User: The target is the head decoration protein of phage P21: MVTKTITEQRAEVRIFAGNDPAHTATGSSGISSPTPALTPLMLDEATGKLVVWDGQKAGSAVGILVLPLEGTETALTYYKSGTFATEAIHWPESVDEHKKANAFAGSALSHAALP

The starting nanobody is: AVQLQASGGGFVQPGGSLRLSCAASGFTFSIYSMGWFRQAPGKEREFVSAIGWRRDPTYYADSVKGRFTISRDNSKNTVYLQMNSLRAEDTATYYCARFPGLELEEMRNPDGADVWGQGTQVTVSS

A model of the two together, with the target as the first chain:
Amino acid sequence: MVTKTITEQRAEVRIFAGNDPAHTATGSSGISSPTPALTPLMLDEATGKLVVWDGQKAGSAVGILVLPLEGTETALTYYKSGTFATEAIHWPESVDEHKKANAFAGSALSHAALP
Amino acid sequence: AVQLQASGGGFVQPGGSLRLSCAASGFTFSIYSMGWFRQAPGKEREFVSAIGWRRDPTYYADSVKGRFTISRDNSKNTVYLQMNSLRAEDTATYYCARFPGLELEEMRNPDGADVWGQGTQVTVSS
Repeated sequence: MVTKTITEQRAEVRIFAGNDPAHTATGSSGISSPTPALTPLMLDEATGKLVVWDGQKAGSAVGILVLPLEGTETALTYYKSGTFATEAIHWPESVDEHKKANAFAGSALSHAALP
Repeated sequence: AVQLQASGGGFVQPGGSLRLSCAASGFTFSIYSMGWFRQAPGKEREFVSAIGWRRDPTYYADSVKGRFTISRDNSKNTVYLQMNSLRAEDTATYYCARFPGLELEEMRNPDGADVWGQGTQVTVSS
């Protein structure tokens, strides 16, 4: 078939499921191991630093990591607003579905399945 | 030191095949997207292919789709480009690149890369 050039619907990585602004901020990093972009973040109550969201409490995720980290950085950039594709977010293993659905409840972040 | 080492270029006749390799070091390879660009003399560097880190989604320029295949082996910290059915228009210096972002538009744009390898020359001529 000569028309293979149409093939690409280009399987794009889409990270947003909405058009609302995805604003960023910088914070102190408590992350000590390699961590991929789009990992949900929470505040560590003891240190006040941003760490990987552990999936234990709905509404406790306060950000989404913008760039990958090696785990040696003292600062990180995170999204503080926007609607992200649920499929693109790097969720904790075996997270409860209601805690996942409401991970960012009360913040300017949300997520939804891609249309 | 973060480095990308591209290799595998050479001379080949039209219709032939080559496999490019890009060995990575100095960073956690498995959490970065990777890509290939090419540049012919007098032309801008253009996107060829990219591969994501999560579930290894693959992307191709229309001009190479069906002929080129990108892959990665995280155990070897290496990204590959298998080039089949080569044409004269594929003649270029091929560069591998690392992308911290996840969006295709960033991976299609040379400015989206934060690390570049040195090029490896591919020449397709009869």

Where do they meet?

Model: Mostly on target loops. The binder's CDR1 covers target Pro34, Pro36 and Pro68, CDR2 reaches Val13 and His90, and CDR3 meets Ile15 and Leu38. Numbering is sequential along each chain, not by an antibody scheme. All structures and binding effects here are computed, not measured.

User: Binder Tyr32 touches target Pro68, Arg54 hydrogen-bonds to the Ala88 and Ile89 backbone, Pro100 meets Leu67, and Glu103 meets Ile15. Evaluate Tyr32Trp + Arg54Asn + Pro100Leu + Glu103Pro: better binder, worse binder, or equivalent?

Model: Equivalent, as predicted, so the start remains the running best. In a shifted pose, Trp32 keeps target Pro68 and Asn54 keeps Ala88, while Leu100 and Pro103 contribute little contact. A new hydrogen bond from binder Arg55 to target Glu87 may compensate.

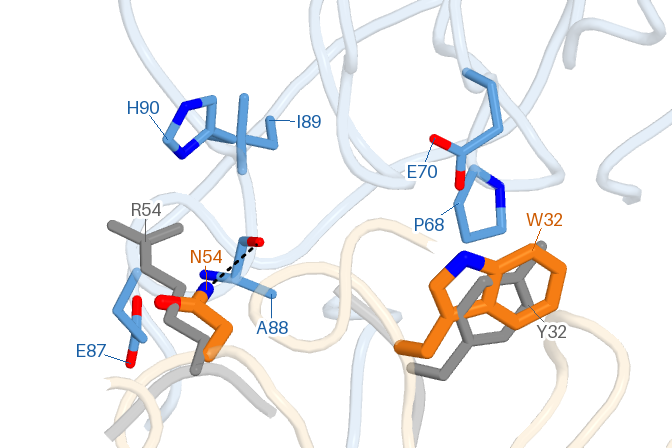
Arg54Asn and Tyr32Trp near target Ala88 and Pro68, with old side chains gray, new ones orange and target residues blue. In every panel, a dashed line is a polar contact in that particular model; the text counts only contacts that most of the models share.

User: Binder Ile31 rests on target Pro34, Pro36 and Pro68, Pro57 grazes Val13, and Pro100 meets Leu67. Is the binder worse after Ile31Phe + Pro57Arg + Pro100Val?

Model: Yes, it is predicted to bind far worse. No reliable pose emerges. Phenylalanine may be too bulky for the proline patch, but its effect is not isolated.

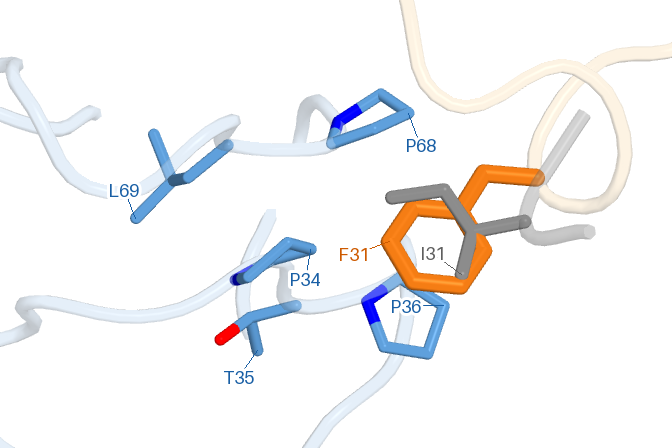
Ile31Phe beside target Pro34, Pro36 and Pro68.

User: Binder Arg54 bonds to the target backbone at Ala88 and Ile89. Is the Arg54Phe variant a stronger binder?

Model: No, it is expected to bind about as well. The ring lies against target Ala88, suggesting that arginine's hydrogen bonds are replaceable.

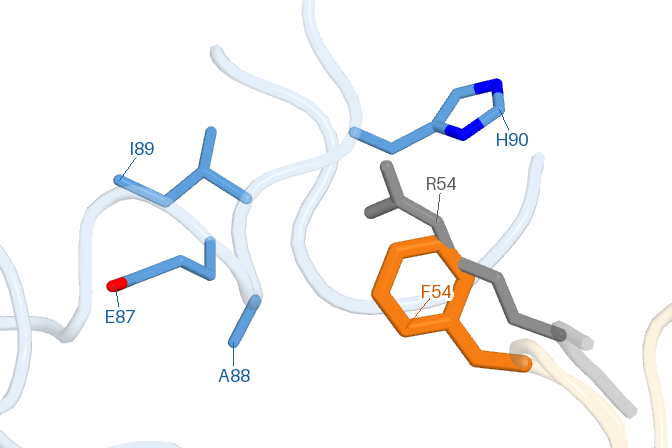
Arg54Phe beside target Ala88 and Ile89.

User: Binder Pro100 touches target Leu67, Leu102 touches Ala37 and Leu38, and Glu103 touches Ile15. Is binding diminished in the Pro100Val + Leu102Gly + Glu103Thr variant?

Model: Yes, predicted binding is diminished. The pose moves, with Val100 on target Leu67 and Thr103 on Val13 and Ile15. Gly102 only brushes target Ile15, so losing a hydrophobic side chain there may be the cost.

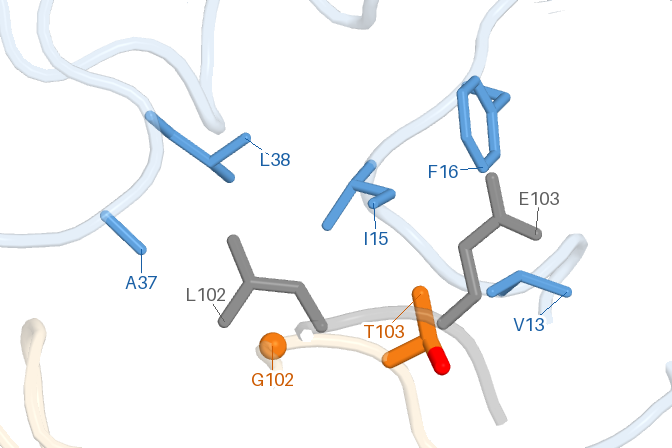
Glu103Thr and Leu102Gly near target Ile15, Ala37 and Leu38.

User: Binder Glu103 lies against target Ile15. Can you tell me whether Glu103Trp damages the interface?

Model: No, modelled binding holds. Tryptophan covers target Ile15 and Phe16, but the extra nonpolar contact brings no clear gain, perhaps because other contacts are lost.

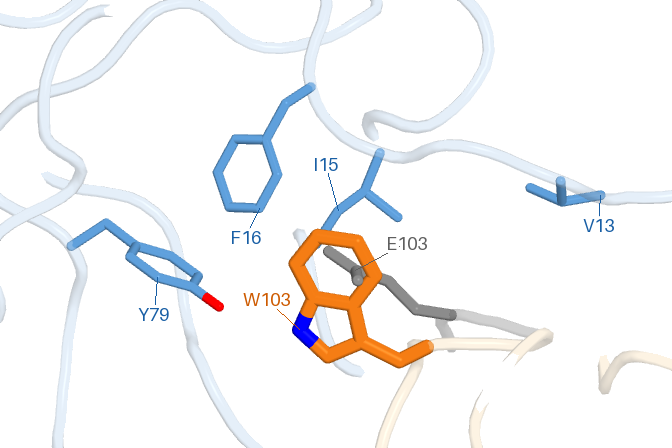
Glu103Trp beside target Ile15 and Phe16.

User: Binder Arg108 has no lasting target contact. Tag the Arg108Asp variant: better, worse or tie.

Model: A predicted tie. Asp108 and binder framework residue Phe47 reach target Ile6, but these contacts near the target's N-terminus seem to add little.

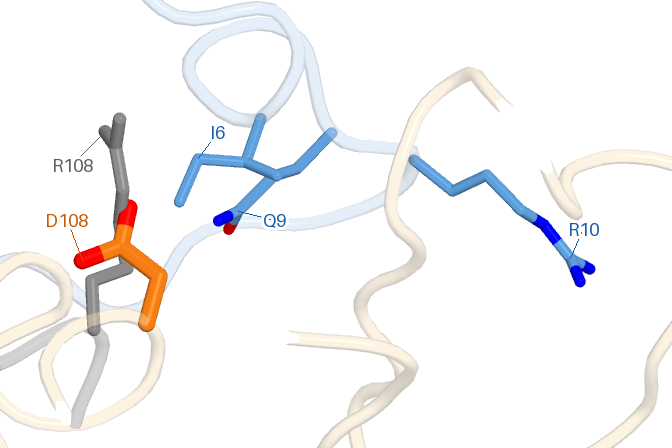
Arg108Asp near target Ile6, Gln9 and Arg10.

User: Binder Leu102 sits against target Ala37 and Leu38. Evaluate Leu102Val: better, worse or equivalent?

Model: A better binder by prediction, and the new running best. Val102 touches target Ile15 and Leu38, and binder Pro100 gains target Pro68. The shorter, branched side chain probably fits this hydrophobic patch more snugly.

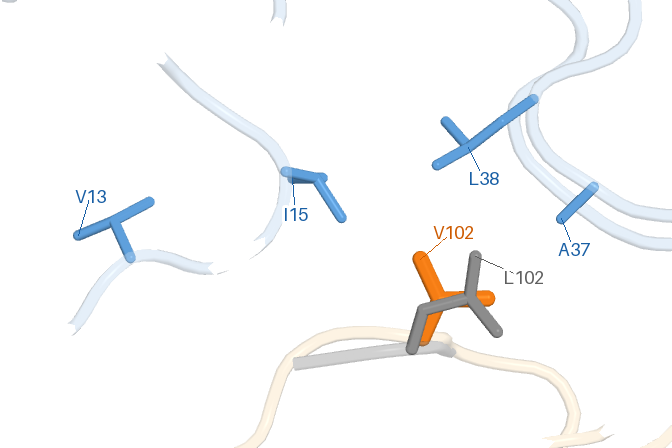
Leu102Val among target Ile15, Ala37 and Leu38.

User: Binder Ser33, in CDR1, makes no consistent target contact. Is the binder worse after Ser33Asn than the running best?

Model: No, computed binding is about the same, and the mutation is set aside. Asn33 also stays off the target, while binder Arg54 trades its backbone bonds for a salt bridge to target Glu12.

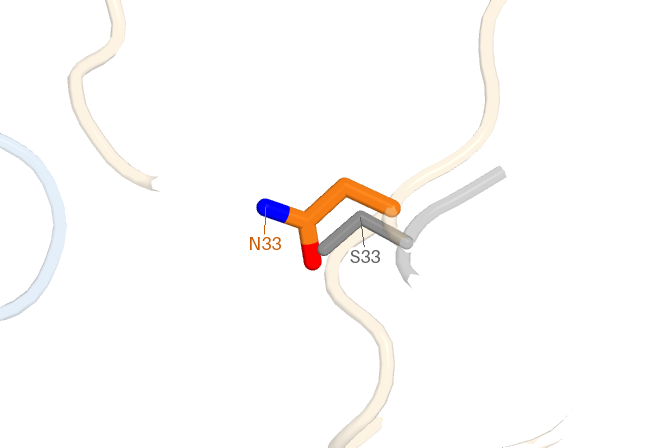
Ser33Asn, with no target residue close enough to draw.

User: Binder Ile31 covers the three target prolines, Tyr32 touches Pro68, Glu103 touches Ile15, and Pro57 has no steady partner. Is Ile31Phe + Tyr32Phe + Pro57Arg + Glu103Thr a stronger binder?

Model: No, it is predicted to be far weaker, with no dependable pose. It shares Ile31Phe and Pro57Arg with the earlier large loss, making both suspects.

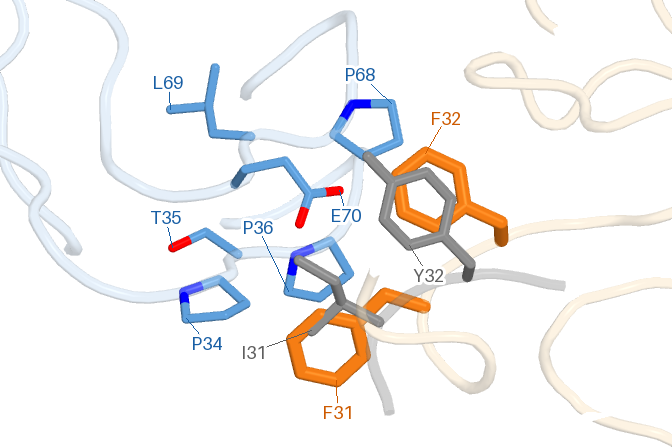
Ile31Phe and Tyr32Phe near target Pro34, Pro36 and Pro68.

User: Binder Arg54 now bonds to the backbone of target Glu87 and Ala88. Binder Pro57 is free, Val102 touches target Ile15 and Leu38, and Glu103 touches Ile15. Does Arg54Asn + Pro57Ser + Val102Leu + Glu103Pro diminish binding?

Model: Yes, modelled binding is diminished. The pose shifts and, of the four, only Pro103 holds a contact, with target Ile15. Undoing Val102 plausibly contributes, and a new salt bridge from binder Glu105 to target Arg14 does not make up the loss.

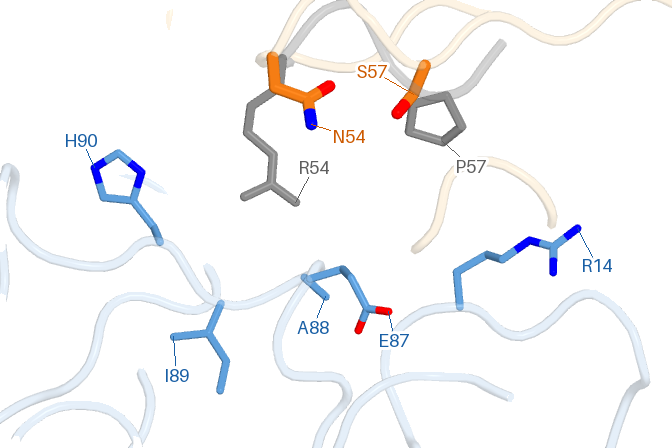
Arg54Asn and Pro57Ser near target Arg14, Glu87 and Ala88.

User: Binder Trp53 lies against target Pro36 and His90, Gly101 grazes Leu67, Val102 meets Ile15 and Leu38, and Tyr59 now lacks a steady contact. Would Trp53Gln + Tyr59Gln + Gly101Glu + Val102Leu damage the interface?

Model: Yes, binding is expected to suffer badly. Gln53 hydrogen-bonds to target His90 and Gln59 to the Glu12 backbone, while Glu101 meets target Leu67 and Leu102 keeps valine's partners. Polar bonds may not replace tryptophan's broad packing, and a charge against leucine may also cost.

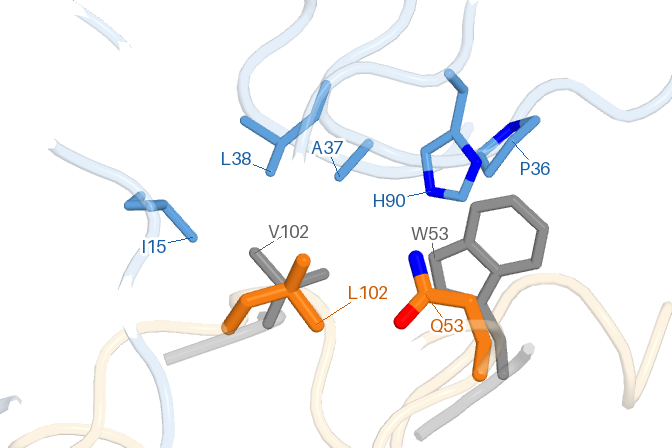
Val102Leu and Trp53Gln near target Pro36, Leu38 and His90.

User: Binder Ile31 covers the target prolines, Arg54 bonds to Glu87 and Ala88, and Val102 and Glu103 share target Ile15. Tag Ile31Phe + Arg54Tyr + Val102Leu + Glu103Leu: better, worse or tie.

Model: Worse, by a large predicted margin. Phe31 still covers the prolines and Tyr54 reaches target Val13, Glu87 and Ala88, but the binder moves. Its Trp53 leaves target Pro36 and His90, and both new leucines are largely disengaged. The larger rings may push it out of register.

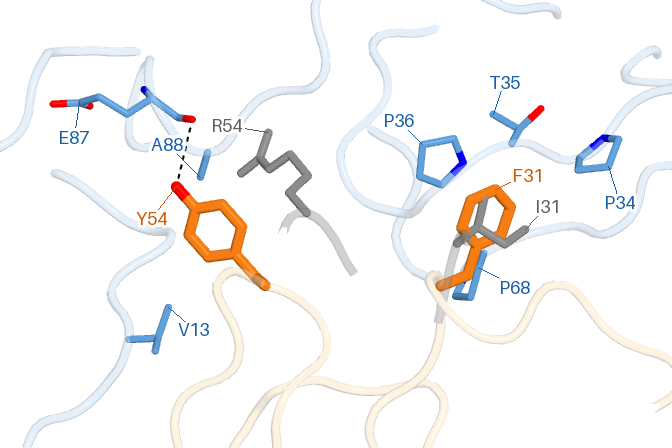
Ile31Phe and Arg54Tyr near target Pro36, Pro68 and Ala88.

User: Binder Arg54 bonds to target Glu87 and Ala88, Pro100 touches Pro68, Glu103 touches Ile15, and Tyr59 is unengaged. Is Arg54Phe + Tyr59Val + Pro100Trp + Glu103Lys stronger?

Model: No, it is computed to be much weaker, with no trustworthy pose. Arg54Phe alone is tolerated in the starting design, so suspicion falls on the others, perhaps the bulk of Trp100.

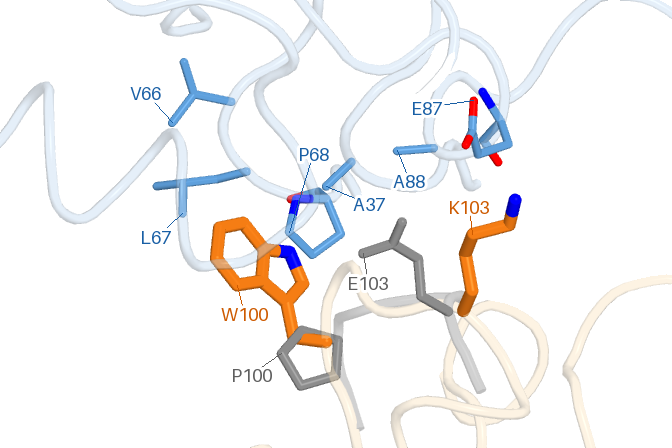
Pro100Trp and Glu103Lys near target Leu67 and Pro68, with the old binder laid onto the new pose.

User: Binder Arg54 and Glu103 have those same contacts, while Pro57 and Phe99 have no stable ones. Is the binder worse after Arg54Asn + Pro57Asn + Phe99Leu + Glu103Leu?

Model: No, it is predicted to bind better, and all four mutations join the running best. Only Leu103 engages the target, at Ile15 and Phe16. Leucine plausibly suits that nonpolar surface better than glutamate, but tryptophan reaches the same pair without benefit, so the other mutations may matter too.

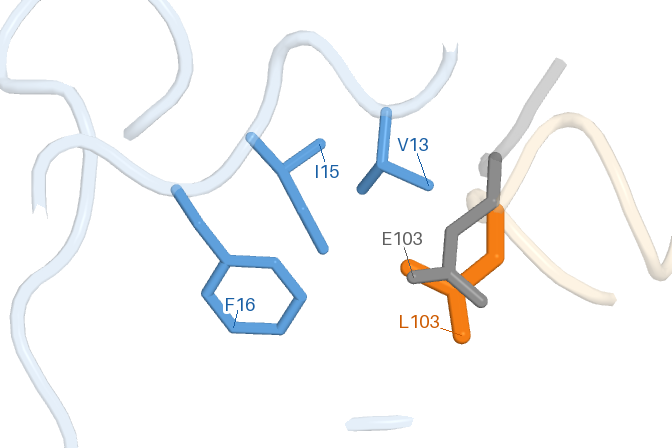
Glu103Leu beside target Val13, Ile15 and Phe16.

User: Binder Leu104 leans on target Glu12. Is the Leu104Val variant stronger?

Model: No, it is modelled to bind about as well and is not kept. Valine retains that contact, so leucine's extra length seems unnecessary.

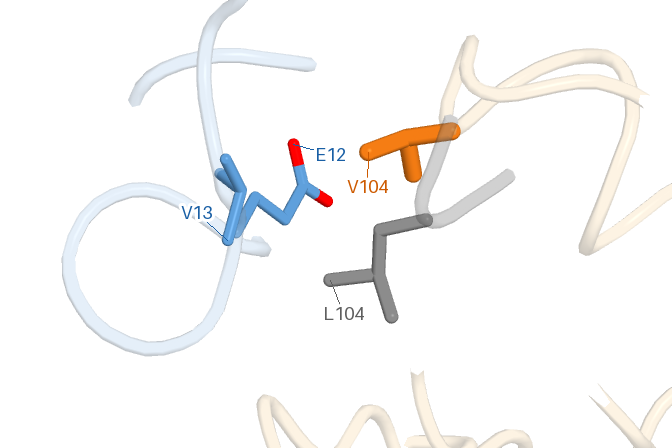
Leu104Val beside target Glu12 and Val13.

User: Binder Phe27 skims target Glu70, Ile31 covers the prolines and Thr35, and Leu104 meets Glu12. Is binding diminished in Phe27Asn + Ile31Arg + Leu104Glu?

Model: Yes, predicted binding is greatly diminished. With no credible pose, the reason is conjecture: Arg31 brings charge to a nonpolar patch, and Glu104 could repel target Glu12.

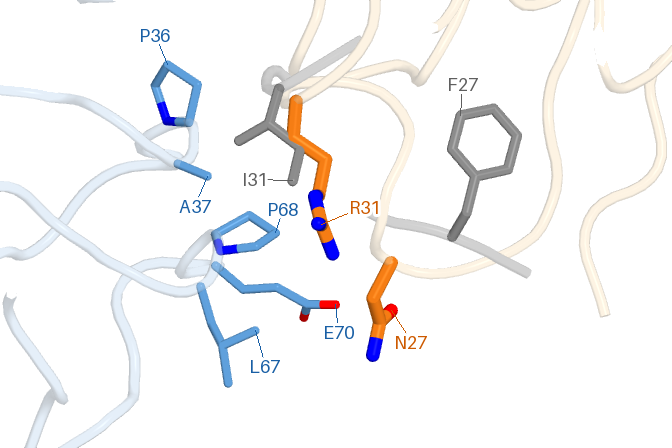
Ile31Arg and Phe27Asn near target Pro36, Pro68 and Glu70, with the old binder laid onto the new pose.

User: Binder Asn109, in CDR3, has no regular target partner. Does Asn109Ser damage the interface?

Model: No, binding is expected to hold, probably because serine is just as uninvolved. The running best is unchanged.

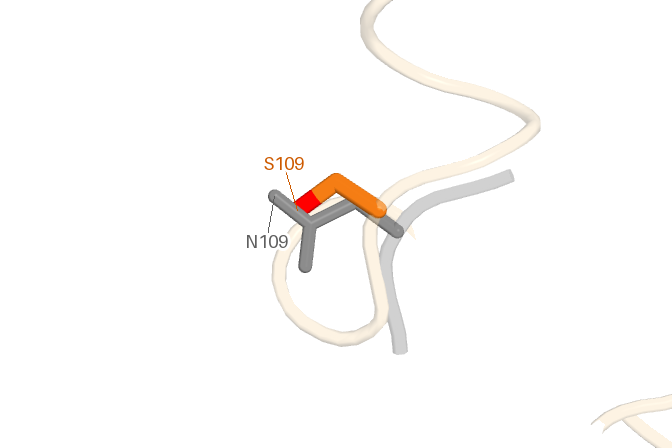
Asn109Ser, with no target residue near enough to show.

User: Binder Ser33 and Gly52 lack steady contacts, and Leu104 touches target Glu12. Tag Ser33Asn + Gly52Thr + Leu104Val: better, worse or tie.

Model: Slightly better in the prediction, so it becomes the running best. Val104 keeps target Glu12, while Asn33 and Thr52 stay off the target. The contacts do not explain the gain.

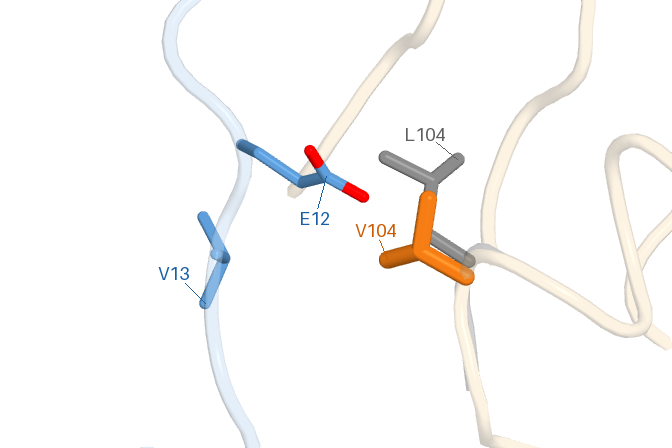
Leu104Val near target Glu12 and Val13, with the old binder laid onto the new pose.

User: Binder Ile31 covers the target's proline patch, Asn57 now touches target Val13, Leu103 meets Ile15 and Phe16, and Val104 meets Glu12. Evaluate Ile31Phe + Asn57Ile + Leu103Tyr + Val104Asn: better, worse or equivalent?

Model: A far worse binder by prediction, with no convincing pose. Every variant replacing Ile31 fares this badly, which suggests a tight fit there, although none changes it alone.

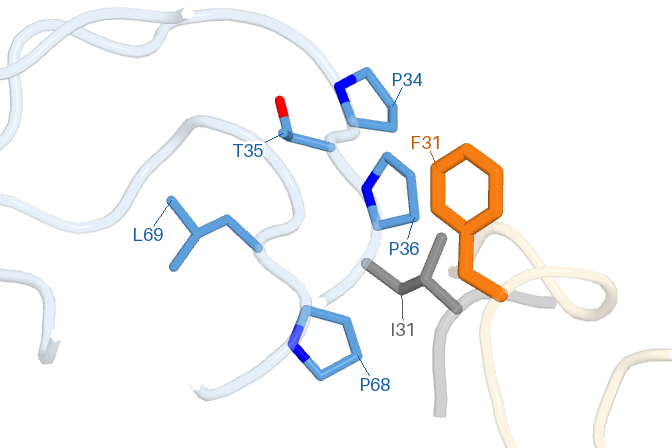
Ile31Phe near target Pro34, Thr35, Pro36 and Pro68.

User: Which design is best overall?

Model: The one carrying Ser33Asn + Gly52Thr + Arg54Asn + Pro57Asn + Phe99Leu + Leu102Val + Glu103Leu + Leu104Val. It is predicted to bind far better than the start, with a confidently modelled interface.

Its sequence is: AVQLQASGGGFVQPGGSLRLSCAASGFTFSIYNMGWFRQAPGKEREFVSAITWNRDNTYYADSVKGRFTISRDNSKNTVYLQMNSLRAEDTATYYCARLPGVLVEEMRNPDGADVWGQGTQVTVSS

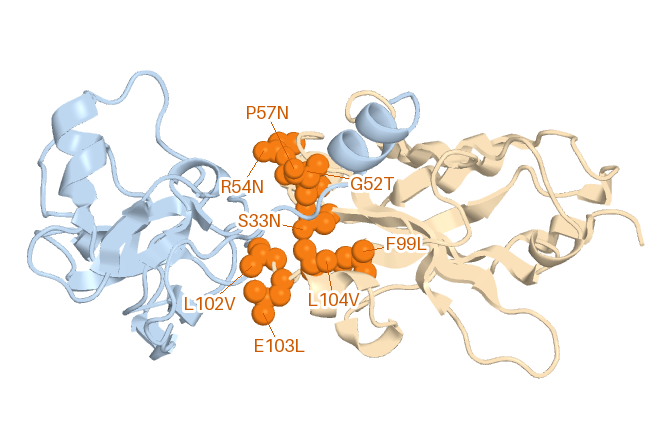
The final complex, with the target pale blue, the binder pale orange and side chains that differ from the start as orange spheres.

User: What does this target want from a binder?

Model: The predictions favor compact hydrophobic side chains in CDR3. The clearest case is Val102 against target Ile15 and Leu38. Leu103 on target Ile15 and Phe16 is supported only in combination, and either valine or leucine at 104 serves against target Glu12.

They also favor keeping binder Ile31 on the proline patch, Trp53 against target Pro36 and His90, and Tyr32 on target Pro68. Binder Thr28, which hydrogen-bonds to target Glu70, is present throughout and untested. Binder Asn57 and Tyr59 add contacts with target Val13 and Glu12, while position 54 tolerates varied chemistry.

On the evidence of combined mutations, the changes to avoid are bulk or charge at 31, arginine at 57, and loss of the ring at 53 or the side chain at 102. Extra contacts at the edge of the site do not by themselves improve predicted binding.